# Substitutions in a minibinder directed at a DUF4911 protein

The target was a DUF4911 domain-containing protein from Thermodesulfobacteriota.

Target sequence: MPTISIRLKNNSESVYFQSIIGTYSHIAWVRTDDPESGIIQVITTDDLLQETRNILERLGKEIEFEEVGPAGQ

Starting minibinder sequence: SMAEIKEELIKILEKYMGGKSLEVTQELLIDLVKQLKELSPEDKAKYIAEHEAHLKKLEAEEEPNEFIIALIKFLIKVAKQ

Structure prediction before any mutation:
Amino acid sequence: MPTISIRLKNNSESVYFQSIIGTYSHIAWVRTDDPESGIIQVITTDDLLQETRNILERLGKEIEFEEVGPAGQ
Amino acid sequence: SMAEIKEELIKILEKYMGGKSLEVTQELLIDLVKQLKELSPEDKAKYIAEHEAHLKKLEAEEEPNEFIIALIKFLIKVAKQ
């Protein structure tokens, strides 16, 4: 399953970010292995990857984050 | 109607986020509402069950996030229509 890893600029927005993406549970799912890292994994399917990226791009206008390379680092 | 749904969503955002501009988030959630209304009955049932379980966990938190709880309750209601 394709995964988009992001790093929040402001970790205080983590609950808000995960909650908003979580309302799109028919499209994508969020997880974090290490809450202190500020890295959130957004998990989707091949068919929904572009829609997931569109949602992230729109949310990124109000919450600052960057896409990071392969996660787990 | 869609107009009534939008009005209710805006009231939730104003109540809990009134000091913050969330214009893009509002548009994103309106699009979500449209998607939920077009889901198959089976997919609506899955969405509802998942978020009713999620809501129970949110309400059990020591410091519940009232905005997210209200939003999830609203979306469950929309999906049940």

All structures and outcomes described here were computed, and none was confirmed by experiment.

Step 1. L39F replaced a binder loop leucine that only grazed target His26. Predicted binding was stronger, and the variant became the working design. Phe39 rested against His26, although binder Gln35 lost its hydrogen bond to target Glu51. The larger, flat ring probably covered the histidine better than leucine could.

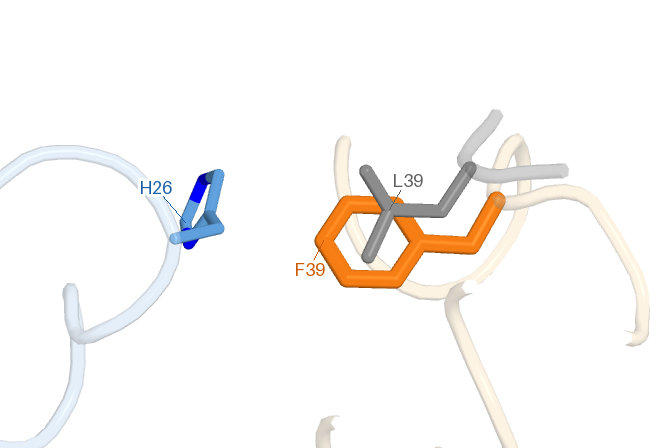
L39F beside target His26, with the old side chain in gray, the new one in orange and the target in blue. Only one of the repeated predictions is pictured each time, with dashes for its possible hydrogen bonds; some don't hold up in repeat predictions, and the text doesn't count them.

Step 2. L22Y/L32F/F39E/E50R altered binder Leu22, at the fringe of target Tyr16 and Glu62; Leu32, against target Thr23 and Tyr24; Phe39, on target His26; and Glu50, hydrogen-bonded to target Ser25. The variant was a far poorer predicted binder and was discarded. It could not be placed reliably on the target. Crowding at position 32 or loss of the ring at 39 may have contributed, but neither was isolated.

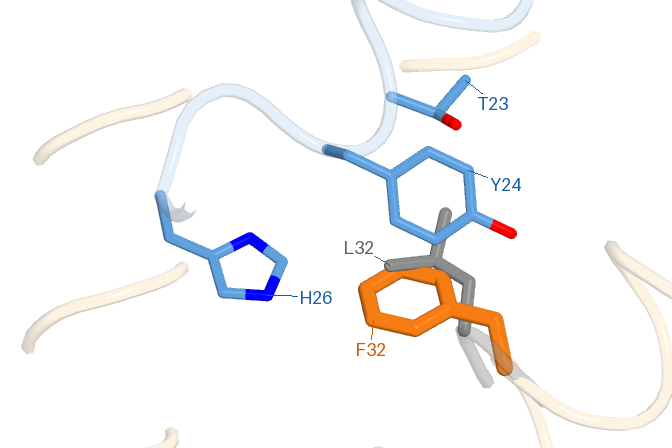
L32F with target Thr23, Tyr24 and His26.

Step 3. F67L removed a ring in binder helix 4 that lay against target Tyr16. Predicted binding weakened, so Phe67 stayed. Leu67 still met the tyrosine, but binder Val24 left target Lys61, and hydrogen bonds to target Tyr24 and Ser25 disappeared. The smaller side chain may have let the binder settle differently.

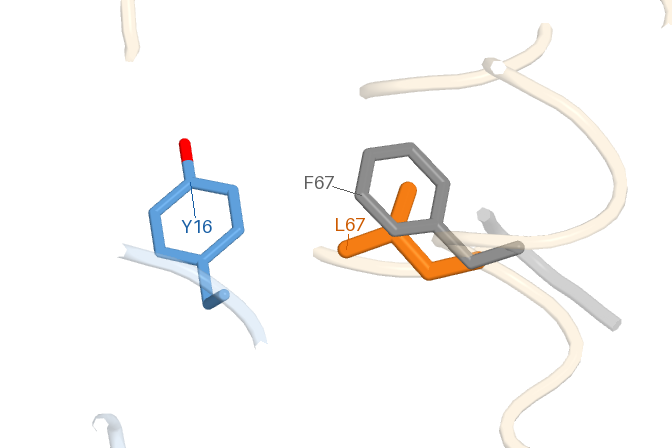
F67L next to target Tyr16.

Step 4. T25I replaced a threonine in binder helix 2 that hydrogen-bonded to target Tyr16 and Glu62 and touched Ile20. The result was a better predicted binder and was carried forward. Ile25 nestled among target Ile20, Leu59, Glu62 and Ile63, keeping the backbone hydrogen bond to Glu62, while binder Phe67 gained contact with target Ser19 and Ile20. Filling this largely hydrophobic pocket apparently outweighed the loss of the hydroxyl's bonds.

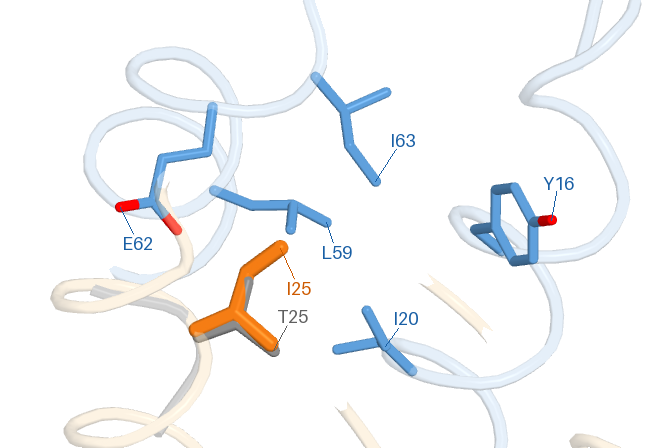
T25I among target Tyr16, Ile20, Leu59, Glu62 and Ile63.

Step 5. L22T changed a binder loop residue that had only marginal contact with target Glu62. Predicted binding was essentially unchanged, and the working design kept Leu22. Thr22 remained just as peripheral, which probably explains the tolerance. Elsewhere, binder Lys20 reached target Tyr16, and binder Phe67 drew away from target Ile20.

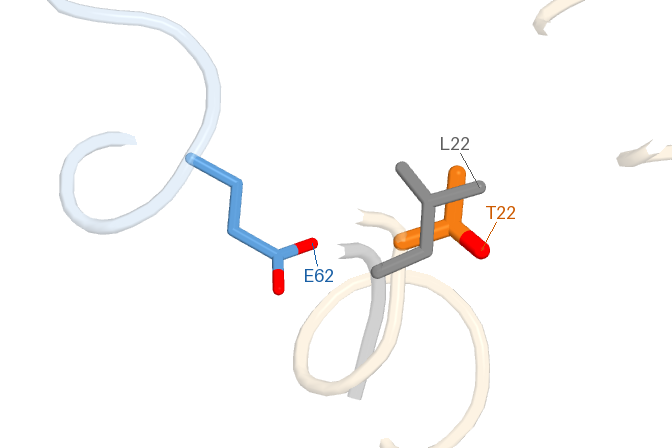
L22T near target Glu62.

Step 6. I25Y/L32S/F67H/L71I involved binder Ile25 in its pocket, Leu32 on target Thr23 and Tyr24, Phe67 on target Tyr16, Ser19 and Ile20, and Leu71 on target Thr23. Predicted binding was much weaker, and the set was dropped. No dependable arrangement of the complex emerged. Tyrosine may have overfilled the pocket, and serine and histidine may have eroded the hydrophobic face, but these effects could not be separated.

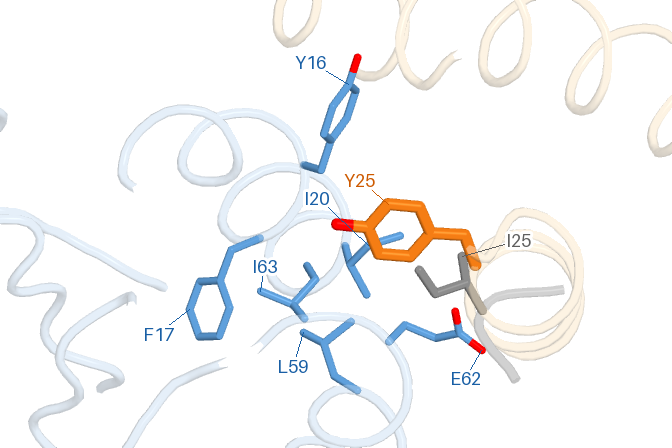
I25Y with target Tyr16, Phe17, Ile20, Leu59, Glu62 and Ile63.

Step 7. V24P/L32V/F67L/I68V replaced binder Val24, which lay along target Arg58, Lys61 and Glu62, together with Leu32, Phe67 and Ile68, which contacted the target between Tyr16 and Tyr24. This gave a much poorer predicted binder, which was not retained. Pro24 touched only Lys61, and the backbone hydrogen bonds from binder positions 23 and 24 to Glu62 were gone. Proline lacks an amide hydrogen, making it a plausible cause, though the other substitutions also shrank interface side chains.

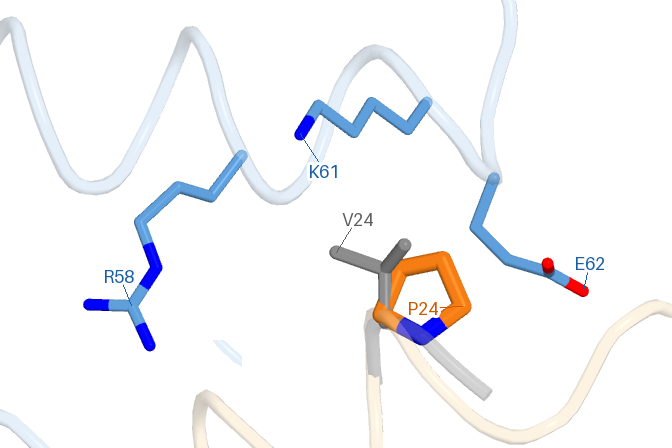
V24P beside target Arg58, Lys61 and Glu62.

Step 8. F39L restored the original leucine in place of the binder ring lying on target His26. Predicted binding became far weaker, and Phe39 was kept. Leu39 made no persistent target contact, and binder Gln35 lost its hydrogen bond to His26. Binder Tyr47 now met that histidine but apparently did not compensate. As in step 1, the site seemed to favor an aromatic ring at position 39.

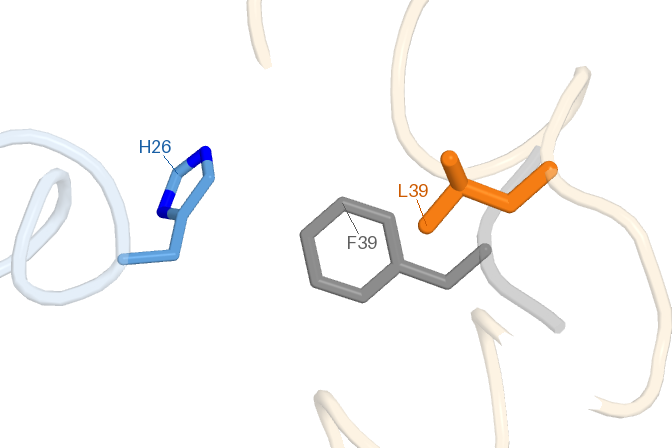
F39L next to target His26.

Step 9. Y16L/I25R/L28I/L32T changed binder Tyr16, which had a backbone hydrogen bond with the target's own Tyr16, and binder Ile25, Leu28 and Leu32, whose target partners included Ile20, Tyr24, Ile55 and Leu59. The variant was rejected as a far poorer predicted binder. Its position on the target was too uncertain for contacts to be assigned. Burying a charged arginine in the hydrophobic pocket was one likely liability.

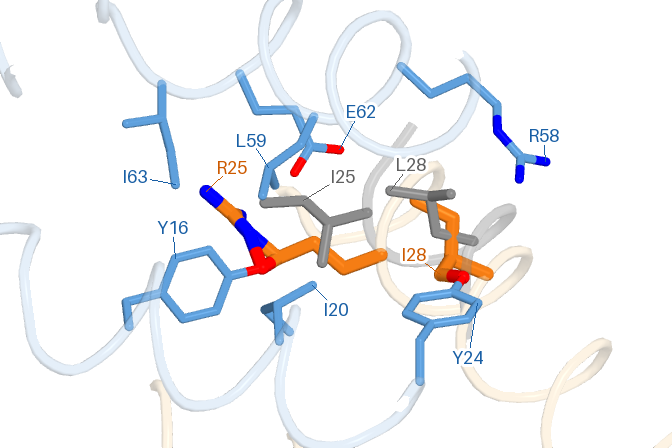
I25R/L28I with target Tyr16, Ile20, Tyr24, Arg58, Leu59, Glu62 and Ile63.

Step 10. Y16F/L22T/V24I/F67L altered binder Tyr16 and Phe67, both in contact with target Tyr16; Leu22, near target Glu62; and Val24, along target Arg58, Lys61 and Glu62. Predicted binding strengthened, and the whole set entered the working design. Ile24 preserved the valine's contacts, Leu67 met target Tyr16 and Ser19, and Phe16 and Thr22 scarcely reached the target. Binder Lys20, Leu29 and Ile68 gained contact with target Tyr16, Thr23 and Gly22, respectively. Alone, L22T had been neutral and F67L unfavorable in an earlier design, so the gain may have come from V24I, Y16F or the combination.

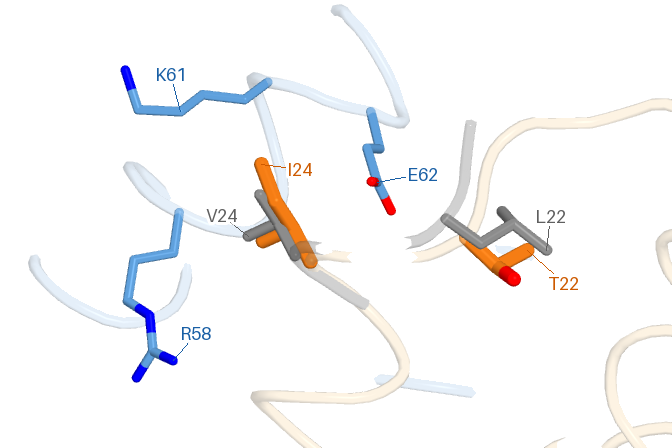
V24I/L22T beside target Arg58, Lys61 and Glu62.

Step 11. H51R replaced a histidine in binder helix 3 that hydrogen-bonded to target Ser25. The variant was a poorer predicted binder, and His51 remained. Arg51 kept that bond and also leaned on the serine, but binder Gln35 lost its bond to target His26. The longer, charged side chain may have disturbed the fit around this target loop.

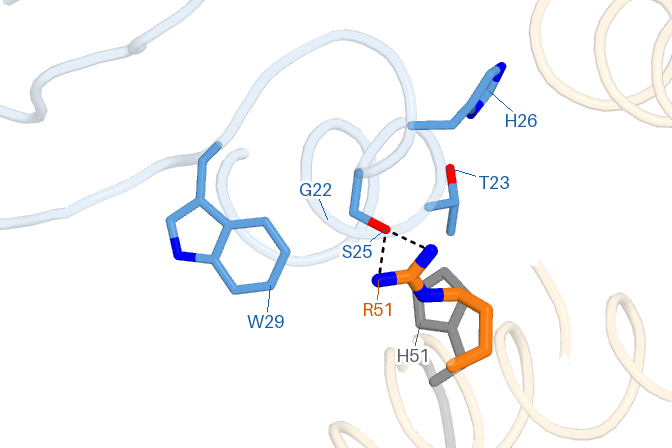
H51R with target Gly22, Thr23, Ser25, His26 and Trp29.

Step 12. Y47K exchanged a tyrosine in binder helix 3 that hydrogen-bonded to the backbone of target Thr23. Weaker predicted binding left the working design as it was. Lys47 lacked that bond and merely brushed target His26, while binder Gln35, Phe39 and His51 lost their contacts with target His26 or Ser25. The rigid ring and its hydroxyl probably helped hold this whole region in place.

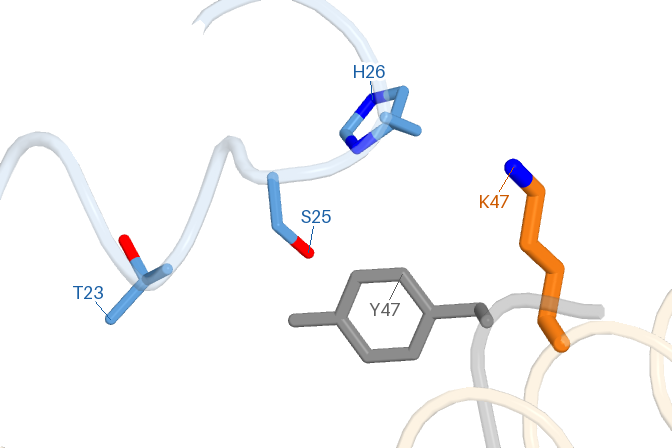
Y47K near target Thr23, Ser25 and His26.

Step 13. Q35E/E50M/I68L/L75N changed binder Gln35, hydrogen-bonded to target His26; Glu50, at the edge of target Ser25; Ile68, on target Ser19 and Gly22; and Leu75, on target Thr23. Predicted binding was far weaker, and none was adopted. Met50 lay against Ser25 and His26, and Leu68 kept the isoleucine's partners. However, Glu35 sat close to the likewise negative target Glu51, and Asn75 hardly reached Thr23. Repulsion and lost packing could both have contributed.

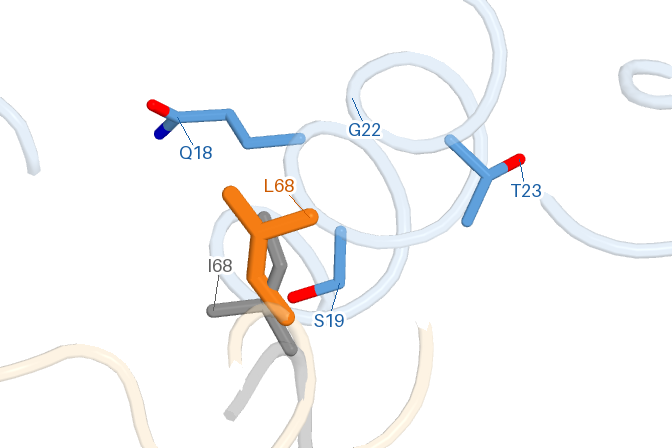
I68L with target Gln18, Ser19, Gly22 and Thr23.

Step 14. I24L/I25E/L67M/L75E replaced binder Ile24 along target Arg58, Lys61 and Glu62, Ile25 in the pocket, Leu67 on target Tyr16 and Ser19, and Leu75 on target Thr23. A much poorer predicted binder resulted and was set aside. No trustworthy complex was obtained. Glutamates at nonpolar contact sites were plausible causes, particularly Glu25 near target Glu62, though neither was tested alone.

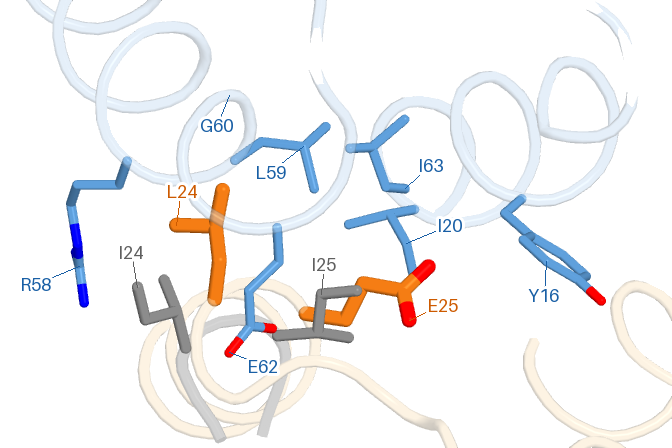
I25E/I24L overlaid on the earlier design's pose, with target Tyr16, Ile20, Arg58, Leu59, Gly60, Glu62 and Ile63.

Step 15. L28T changed a leucine in binder helix 2 that rested on target Arg58 and Leu59 and had a backbone hydrogen bond with target Tyr24. Predicted binding weakened sharply, so Leu28 was retained. Thr28 kept the backbone bond, touched Tyr24 and hydrogen-bonded to Arg58, but no longer reached Leu59. The new polar bond seemed a poor exchange for leucine's hydrophobic bulk.

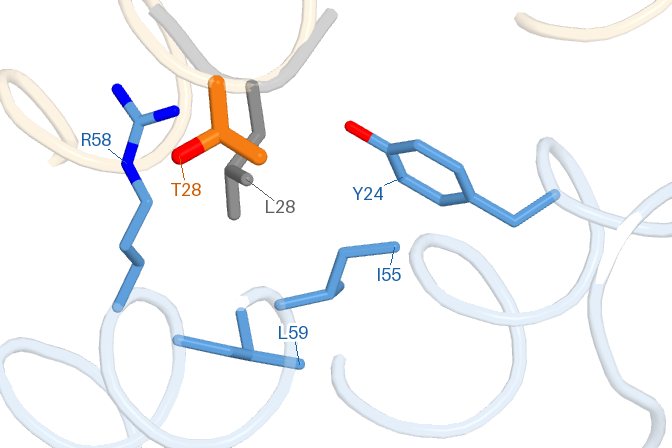
L28T among target Tyr24, Ile55, Arg58 and Leu59.

Step 16. K20N replaced a binder loop lysine that formed a salt bridge with target Glu13, lay against target Tyr16 and hydrogen-bonded to the backbone of target Glu62. The variant was a poorer predicted binder and was not kept. Asn20 only skimmed Glu13 and Tyr16, although binder Ser21 gained a hydrogen bond to Glu62. Asparagine presumably lacked the reach and charge that suited this site.

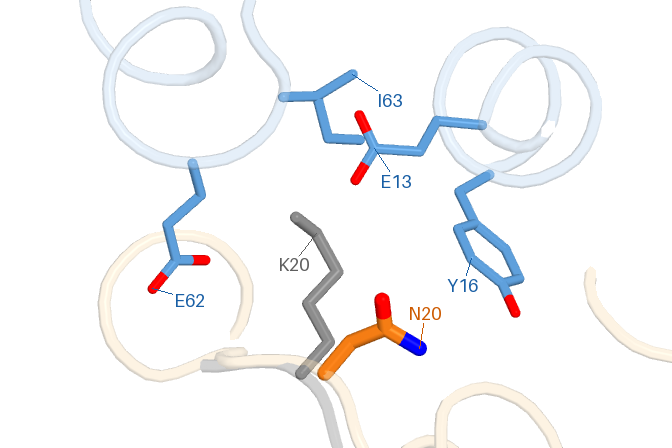
K20N with target Glu13, Tyr16, Glu62 and Ile63.

The best design overall was that of step 10, carrying Y16F/L22T/V24I/T25I/L39F/F67L. It was a far better predicted binder than the starting design, and its interface was modelled with confidence.

Final sequence: SMAEIKEELIKILEKFMGGKSTEIIQELLIDLVKQLKEFSPEDKAKYIAEHEAHLKKLEAEEEPNELIIALIKFLIKVAKQ

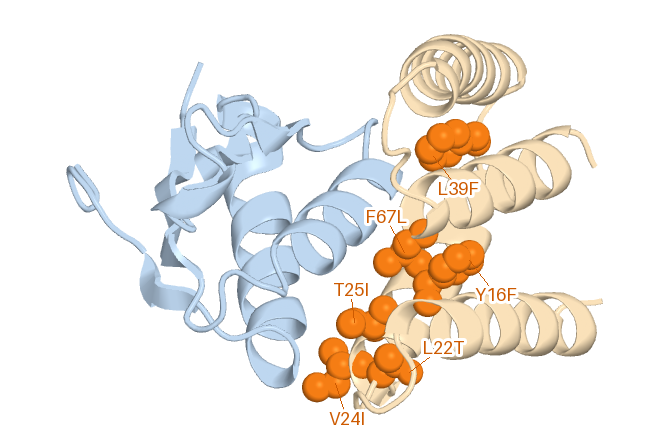
The final complex, with the target in pale blue, the binder in pale orange and side chains that differ from the start as orange spheres.

The predictions favored a hydrophobic face on binder helix 2: isoleucine at 25 in the pocket of target Ile20, Leu59 and Ile63, and leucine at 28 against target Arg58 and Leu59. Binder positions 23 to 25 made backbone hydrogen bonds to target Glu62, with valine or isoleucine accepted at 24. Binder Leu32, Leu67, Ile68, Leu71 and Leu75 extended the nonpolar surface between target Tyr16 and Tyr24, although most were varied only in combination.

Around this core, the favored binder residues were an aromatic Phe39 on target His26, the hydrogen-bonding Tyr47 and His51 at target Thr23 and Ser25, and a long, positive Lys20 near target Glu13. Binder Asp31 paired with target Arg58 but was never varied. Single substitutions argued against threonine at 25 or 28, leucine at 39, asparagine at 20 and long basic side chains at 47 or 51. Combined substitutions suggested, less certainly, avoiding proline at 24, charged or bulky residues at 25, polar residues at 32 or 75, and an acid at 35 beside target Glu51.